Client: The target is RNA polymerase sigma-70 factor from Sphingobacterium, possibly just one domain: MKEQDLLLTLRRDTVKAFEQAYDAYSEKLLYYIYSKTGDKKRSEDILQEVFIDFWSKLDRIDTSIYGYLFNSTKYQILNYYRSEKVKEKYLIHLSNFLQDINSITPQKYLEAKEIMEQIEALVAQLPPQCRKVFTMSRFEHKSNDEIAEELQISKRTVENYITKSLAFIREHNISIYLVISYLIDREP

The starting minibinder is: SRKNLPKITEEELIALIEKTLKILKEKVRALQKGEKLTPKEFAQLGKMIDYAANHIQIIKPKSPEFAKFLKERFAILTFLRIYFDLTELEQAAQ

Backbone model:
Amino acid sequence: MKEQDLLLTLRRDTVKAFEQAYDAYSEKLLYYIYSKTGDKKRSEDILQEVFIDFWSKLDRIDTSIYGYLFNSTKYQILNYYRSEKVKEKYLIHLSNFLQDINSITPQKYLEAKEIMEQIEALVAQLPPQCRKVFTMSRFEHKSNDEIAEELQISKRTVENYITKSLAFIREHNISIYLVISYLIDREP
Amino acid sequence: SRKNLPKITEEELIALIEKTLKILKEKVRALQKGEKLTPKEFAQLGKMIDYAANHIQIIKPKSPEFAKFLKERFAILTFLRIYFDLTELEQAAQ
Repeated sequence: MKEQDLLLTLRRDTVKAFEQAYDAYSEKLLYYIYSKTGDKKRSEDILQEVFIDFWSKLDRIDTSIYGYLFNSTKYQILNYYRSEKVKEKYLIHLSNFLQDINSITPQKYLEAKEIMEQIEALVAQLPPQCRKVFTMSRFEHKSNDEIAEELQISKRTVENYITKSLAFIREHNISIYLVISYLIDREP
Repeated sequence: SRKNLPKITEEELIALIEKTLKILKEKVRALQKGEKLTPKEFAQLGKMIDYAANHIQIIKPKSPEFAKFLKERFAILTFLRIYFDLTELEQAAQ
């Protein structure tokens, strides 16, 4: 309801809409910024940049004013981290911030690594040509066209080797499906 | 292909990885709830993963901490690439 009132005001009086959004959200956003930067002055500067950007883009907002402001806040925090000269401490803060956003934790990385080691052991049991194509495709992330060119085989032959390789892995590693829910169910 | 990828900044790569992982997580949750994806949708997910992973492979990270961050994300992307392949095979077998 209050968000809808802000959207209605935006269409009638942009100055009033800006002031109402600032009054409603600035303290909440400042607290969030400060929790990520630990620097009061920098956090106030970031907040100012967020609202300057908001003012310049008022005519483009048609769904959620808070959603826009929060997304802008996240980008400005990332810009703050990126604009600092490289210091070991600064890069640790950046890594922690990215973990909070992406839900990728050290625990999820370790579990994925252990599962990938199991997959690699199965891949080592593949016929040599299947193993080579699968490795190039899934571990090196090469396209089928790139693999076909490098090995001088048809794209269809590449696809067939990948299909055979996946069928083999599926037959021998059912636990991958059980573990994936573990990796993905953790919310940020 | 990697030889034709535009150069991007570390900041742009972080944003690309974040966007990619968010979409992938949403699709894993949808699949776990019983939703099905088309072969085209599975192919699109694979292309998104490969695109992000190829950028990780060509960037020269400026710090050991960022290199560790990228290595962790590369492993997750590689795992999810295989997860979606196997899920597609299981779906087709039904």

Consultant: All structures here are computed, and every change in binding reflects a model's assessment of the interface rather than a measurement.

Client: What does Ala53→Thr do in the binder's second helix?

Consultant: It is predicted to be damaging. Alanine rests against target His141, and threonine adds a hydrogen bond to it. However, binder Asp50 and Asn54 each lose a contact with that histidine, so the branched side chain may disturb a close fit.

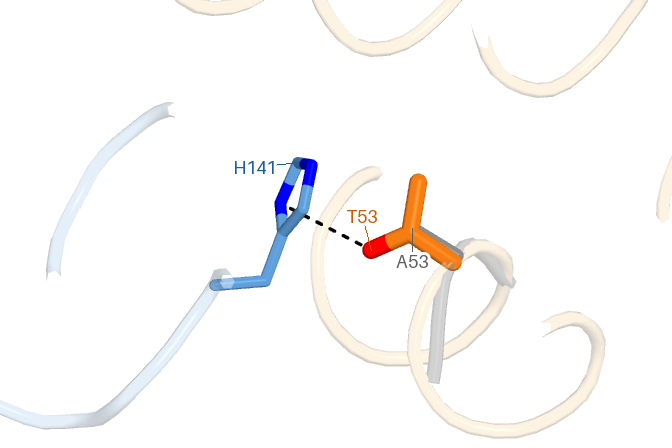
Ala53→Thr beside target His141, with the old side chain gray, the new one orange and target residues blue. Dashes in these pictures mark polar contacts in a single prediction; the text follows the consensus of the predictions, so the two can differ.

Client: What about Gln32→Asn in the first helix, with Ser63→Asp in a loop?

Consultant: The pair is predicted to be tolerated, without gain, so the starting design remains the template. Gln32 only grazes the target, whereas asparagine hydrogen-bonds to target Ser181. The binder shifts, and its Phe79 and Ile82 lose some hydrophobic contact. Neither residue at 63 engages the target steadily.

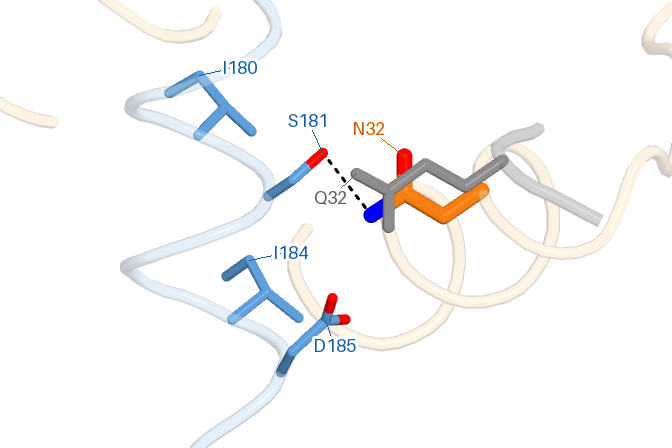
Gln32→Asn with target Ile180, Ser181, Ile184 and Asp185.

Client: And Arg2→Ser near the N-terminus, with Arg81→Trp in the third helix?

Consultant: This mutant is a far poorer predicted binder. The arginines lie near positive target residues, Lys142 and Arg138 respectively, so removing them might seem helpful. Yet no reliable binding arrangement emerges. Tryptophan may be too bulky beside Arg138, though either replacement could be responsible.

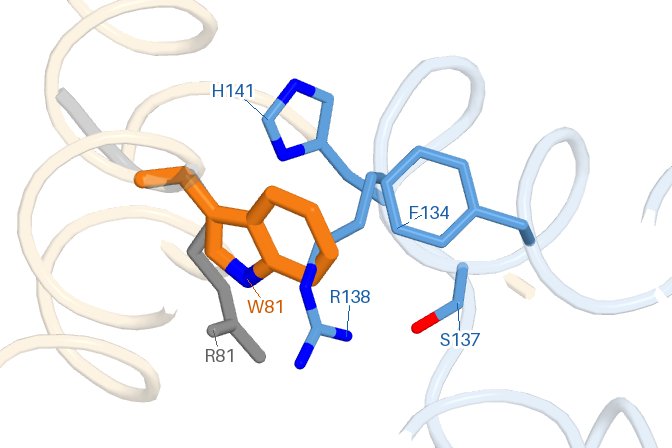
Arg81→Trp overlaid on the template's pose, with target Phe134, Arg138 and His141.

Client: How does Phe79→Leu fare in the third helix?

Consultant: It is predicted to be advantageous and becomes the template. Phenylalanine touches target Ile115, Met116, Ile176, Ile180 and Leu183, while leucine keeps just Met116. The contacts alone don't explain the gain; perhaps a smaller hydrophobic side chain lets the helix settle more comfortably.

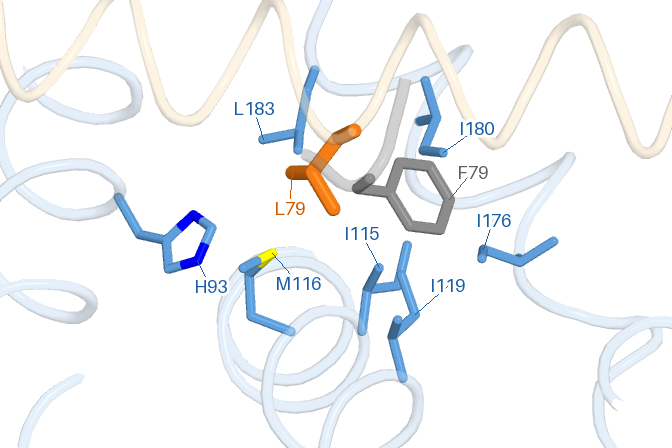
Phe79→Leu with target Ile115, Met116, Ile176, Ile180 and Leu183.

Client: What happens with Asp50→Thr in the second helix?

Consultant: Predicted binding is essentially unchanged, and the template stays. Aspartate hydrogen-bonds to target His141, whereas threonine only brushes it and the binder repositions. That bond therefore appears dispensable.

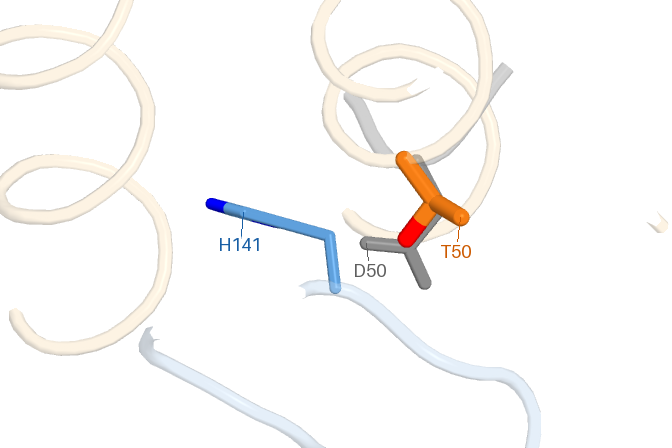
Asp50→Thr beside target His141.

Client: And Leu21→Met with Gln32→Arg, both in the first helix?

Consultant: Together they give a better predicted binder, and both are carried forward. Glutamine lies against target Ser181; the longer, positive arginine keeps that contact and forms a salt bridge with target Asp185. Binder Tyr83 also gains contact with Ser181. Position 21 has no lasting target contact either way, making arginine the likelier contributor, though it isn't tested alone.

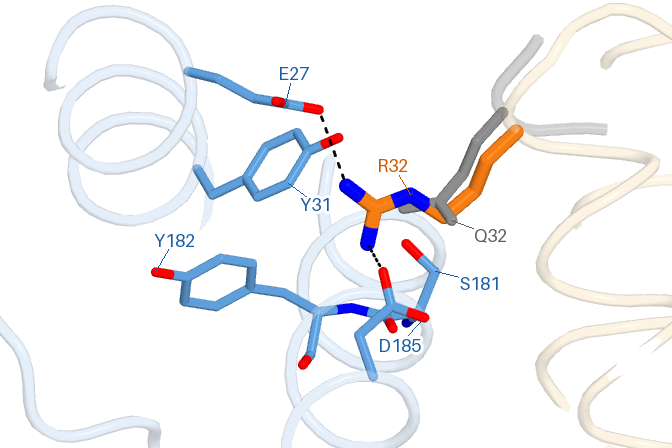
Gln32→Arg with target Ser181, Tyr182 and Asp185.

Client: What about Ala75→Leu with Thr87→Val in the third helix?

Consultant: The combination is predicted to be advantageous and forms the new template. Alanine scarcely reaches target Met116, but leucine nestles among target Tyr109, Ala112, Lys113 and Met116. Valine swaps threonine's hydroxyl for a methyl and turns a glancing contact with target Tyr177 into a firmer one. Both plausibly bury more nonpolar surface, and their contributions can't be separated.

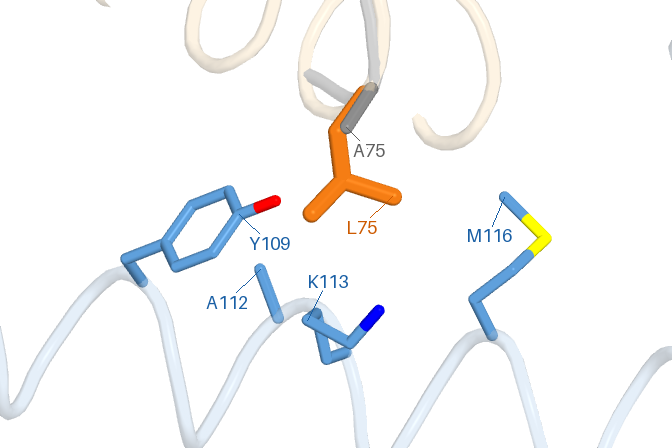
Ala75→Leu with target Tyr109, Ala112, Lys113 and Met116.

Client: In that same helix, how do Phe74→Trp and Ile76→Gly do?

Consultant: They make a poorer predicted binder. Tryptophan retains phenylalanine's contact with target His141 and adds target Phe139. Glycine, however, gives up isoleucine's fit against target Ile104 and Ile184, and binder Val28 also loses Ile184. Missing hydrophobic bulk and glycine's weak helix preference may outweigh anything the larger ring offers.

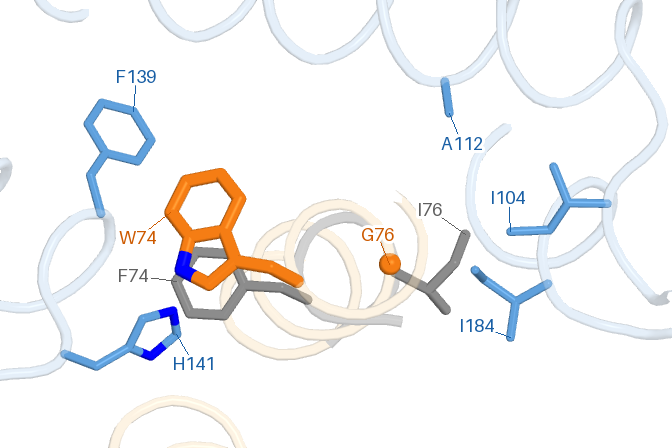
Phe74→Trp and Ile76→Gly with target Ile104, Phe139, His141 and Ile184.

Client: And Arg32→Leu with Asp50→Ser?

Consultant: These replacements are predicted to be damaging. Leucine touches target Ile180 but cannot reproduce arginine's hydrogen bond to target Ser181 or its salt bridge to Asp185. Serine loses the bond to target His141. Because threonine at 50 loses that bond without penalty, arginine's removal is the more probable cause.

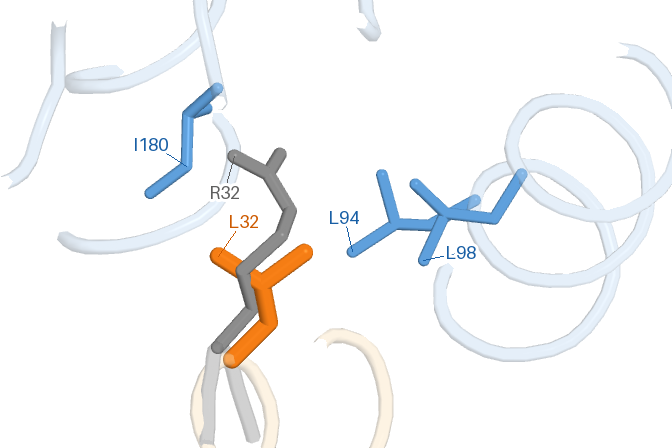
Arg32→Leu with target Leu94, Leu98 and Ile180.

Client: What does Glu65→Asn do in the third helix?

Consultant: It is predicted to be tolerated, with no improvement to keep. Glutamate skims target Ser95 and Leu98, and asparagine skims target Asn96 and Gln99, so the position looks peripheral.

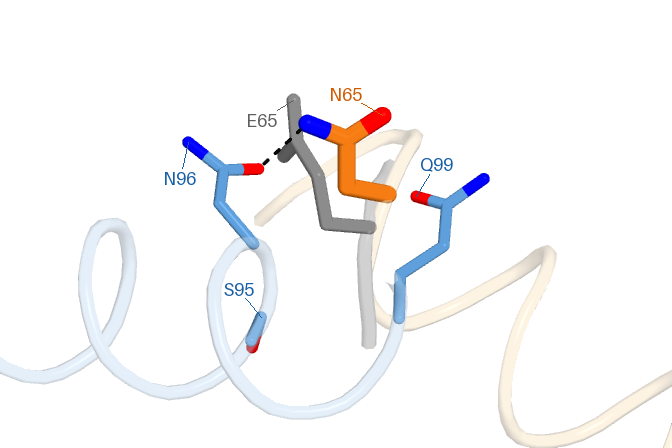
Glu65→Asn with target Ser95, Asn96 and Gln99.

Client: And Glu65→Ala?

Consultant: The mutant is neither a better nor a poorer predicted binder. Alanine makes only a faint contact with target Ser95, suggesting that neither glutamate's charge nor its length matters much here.

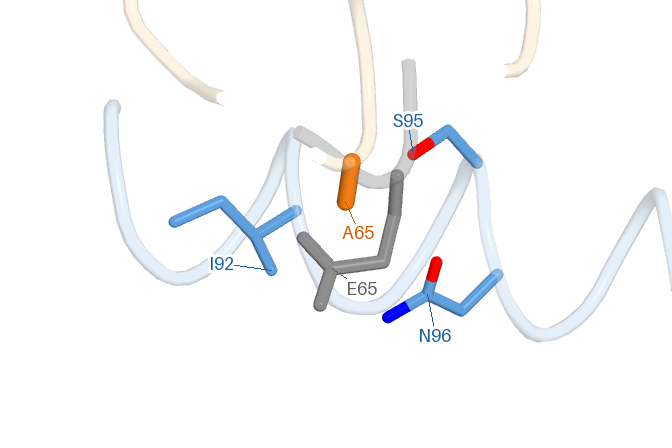
Glu65→Ala with target Ile92, Ser95 and Asn96.

Client: How about Ile14→Pro in the first helix?

Consultant: Proline is predicted to be tolerated, but the template stays. It preserves isoleucine's contacts with target Leu94 and Leu98 and adds Leu91. Proline often disrupts helices, but may be accommodated here because it sits near the helix's start and is still nonpolar.

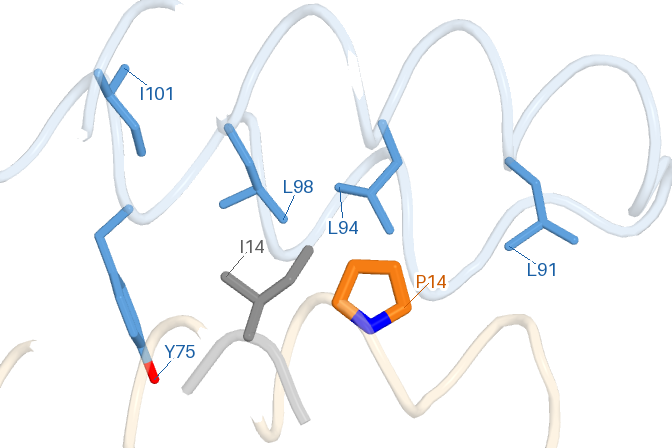
Ile14→Pro with target Leu91, Leu94 and Leu98.

Client: What about Glu11→Met in the first helix, with Phe69→Tyr in the third?

Consultant: Their predicted effect is neutral, so neither is kept. Glutamate's salt bridge to target Arg82 and hydrogen bond to target Tyr90 give way to methionine's nonpolar contacts with target Tyr75 and Leu78. Tyrosine holds phenylalanine's place against target Leu98 and adds Ile101. Gains and losses may cancel.

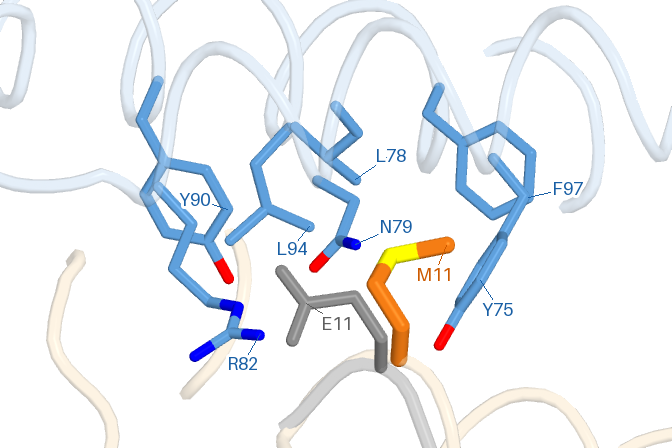
Glu11→Met with target Tyr75, Leu78, Arg82 and Tyr90.

Client: And Ile49→Phe in the second helix, with Val87→Tyr?

Consultant: This pair is predicted to be severely damaging. Isoleucine's light touch on target His141 and valine's contact with target Tyr177 both vanish, and neither ring finds a stable partner. The binder moves, breaking its Arg29 salt bridge to target Asp185. One or both aromatics are probably too large for their sites.

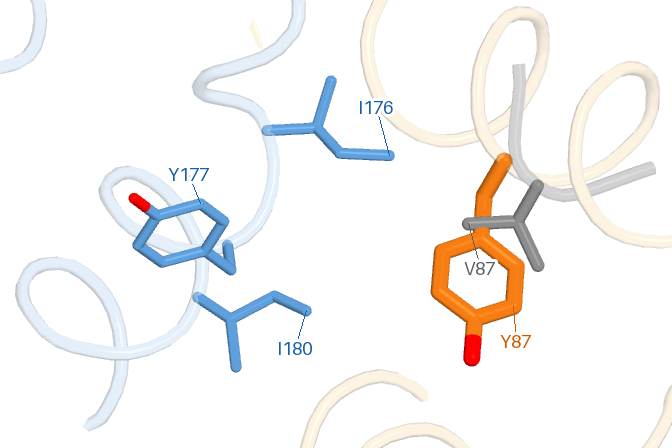
Val87→Tyr with target Ile176, Tyr177 and Ile180.

Client: How does Glu72→Gln fare in the third helix?

Consultant: It is predicted to be tolerated, leaving the template as it is. Both side chains lie against target Tyr109, so that contact seems not to need a charge.

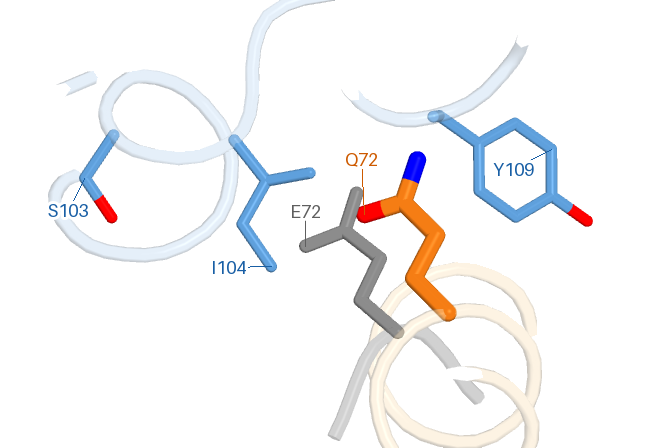
Glu72→Gln with target Ser103, Ile104 and Tyr109.

Client: What happens with Arg32→His and Arg81→Gln?

Consultant: The result is a poorer predicted binder. Histidine, shorter and mostly uncharged, loses arginine's hold on target Ser181, Tyr182 and Asp185, and the binder shifts. Glutamine stays against target Arg138 without the like charge, but no longer touches target His141. The decline fits a role for Arg32, although position 81 may contribute.

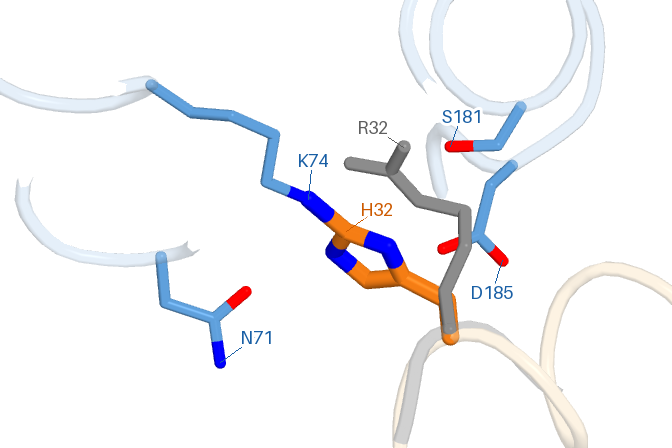
Arg32→His with target Ser181 and Asp185.

Client: And Glu11→Gln with Glu72→His?

Consultant: Predicted binding stays about level, and neither is adopted. Glutamine loses the salt bridge to target Arg82 and only grazes target Tyr90. Histidine keeps target Tyr109, reaches Ile104 and hydrogen-bonds to Glu187. The binder shifts, apparently trading old contacts for comparable new ones.

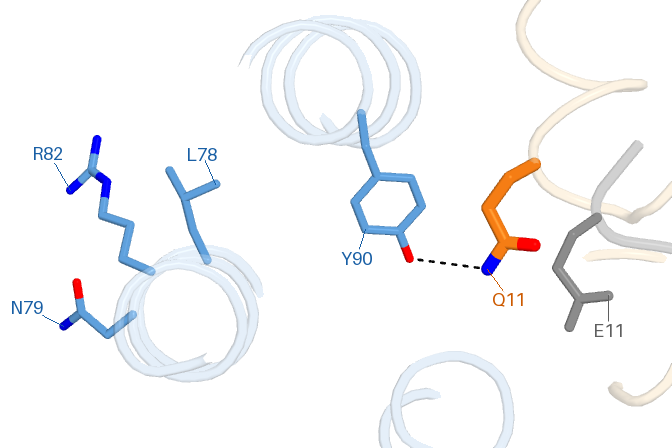
Glu11→Gln with target Leu78, Arg82 and Tyr90.

Client: Which design comes out best overall?

Consultant: The template carrying Leu21→Met, Gln32→Arg, Ala75→Leu, Phe79→Leu and Thr87→Val. It is a far better predicted binder than the start, with a confidently modelled interface: SRKNLPKITEEELIALIEKTMKILKEKVRALRKGEKLTPKEFAQLGKMIDYAANHIQIIKPKSPEFAKFLKERFLILTLLRIYFDLVELEQAAQ

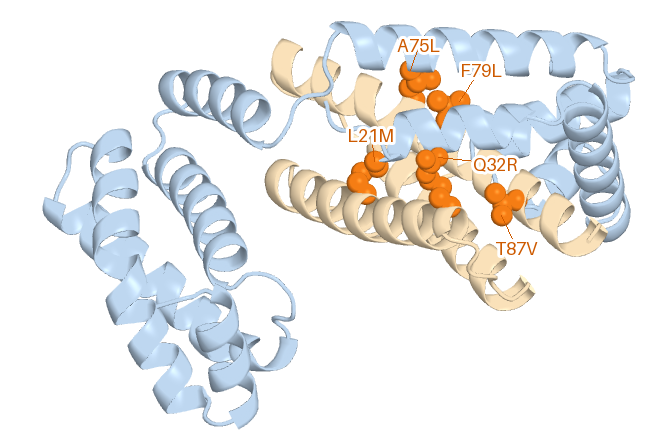
The final complex, with the target pale blue, the binder pale orange and the replaced side chains as orange spheres.

Client: What does this target want from a binder?

Consultant: The predictions favor a third helix lined with medium-sized hydrophobic side chains. Binder Leu75 and Leu79 cover target Ala112 and Met116, binder Ile76 meets target Ile104 and Ile184, and binder Val87 meets target Tyr177. Binder Ile82 and Leu86, never varied, extend that surface.

Around it, they favor a long positive side chain at binder 32, facing target Asp185, and a small one at 53, beside target His141. Binder Asp85 and Glu90 pair with target Arg138 and Arg170, though their importance is untested. Binder positions 11, 14, 50, 65 and 72 appear more permissive.

The predictions argue against threonine at 53. With less certainty, because the replacements come in pairs, they also argue against glycine at 76, losing Arg32, and large aromatics at 49, 81 or 87.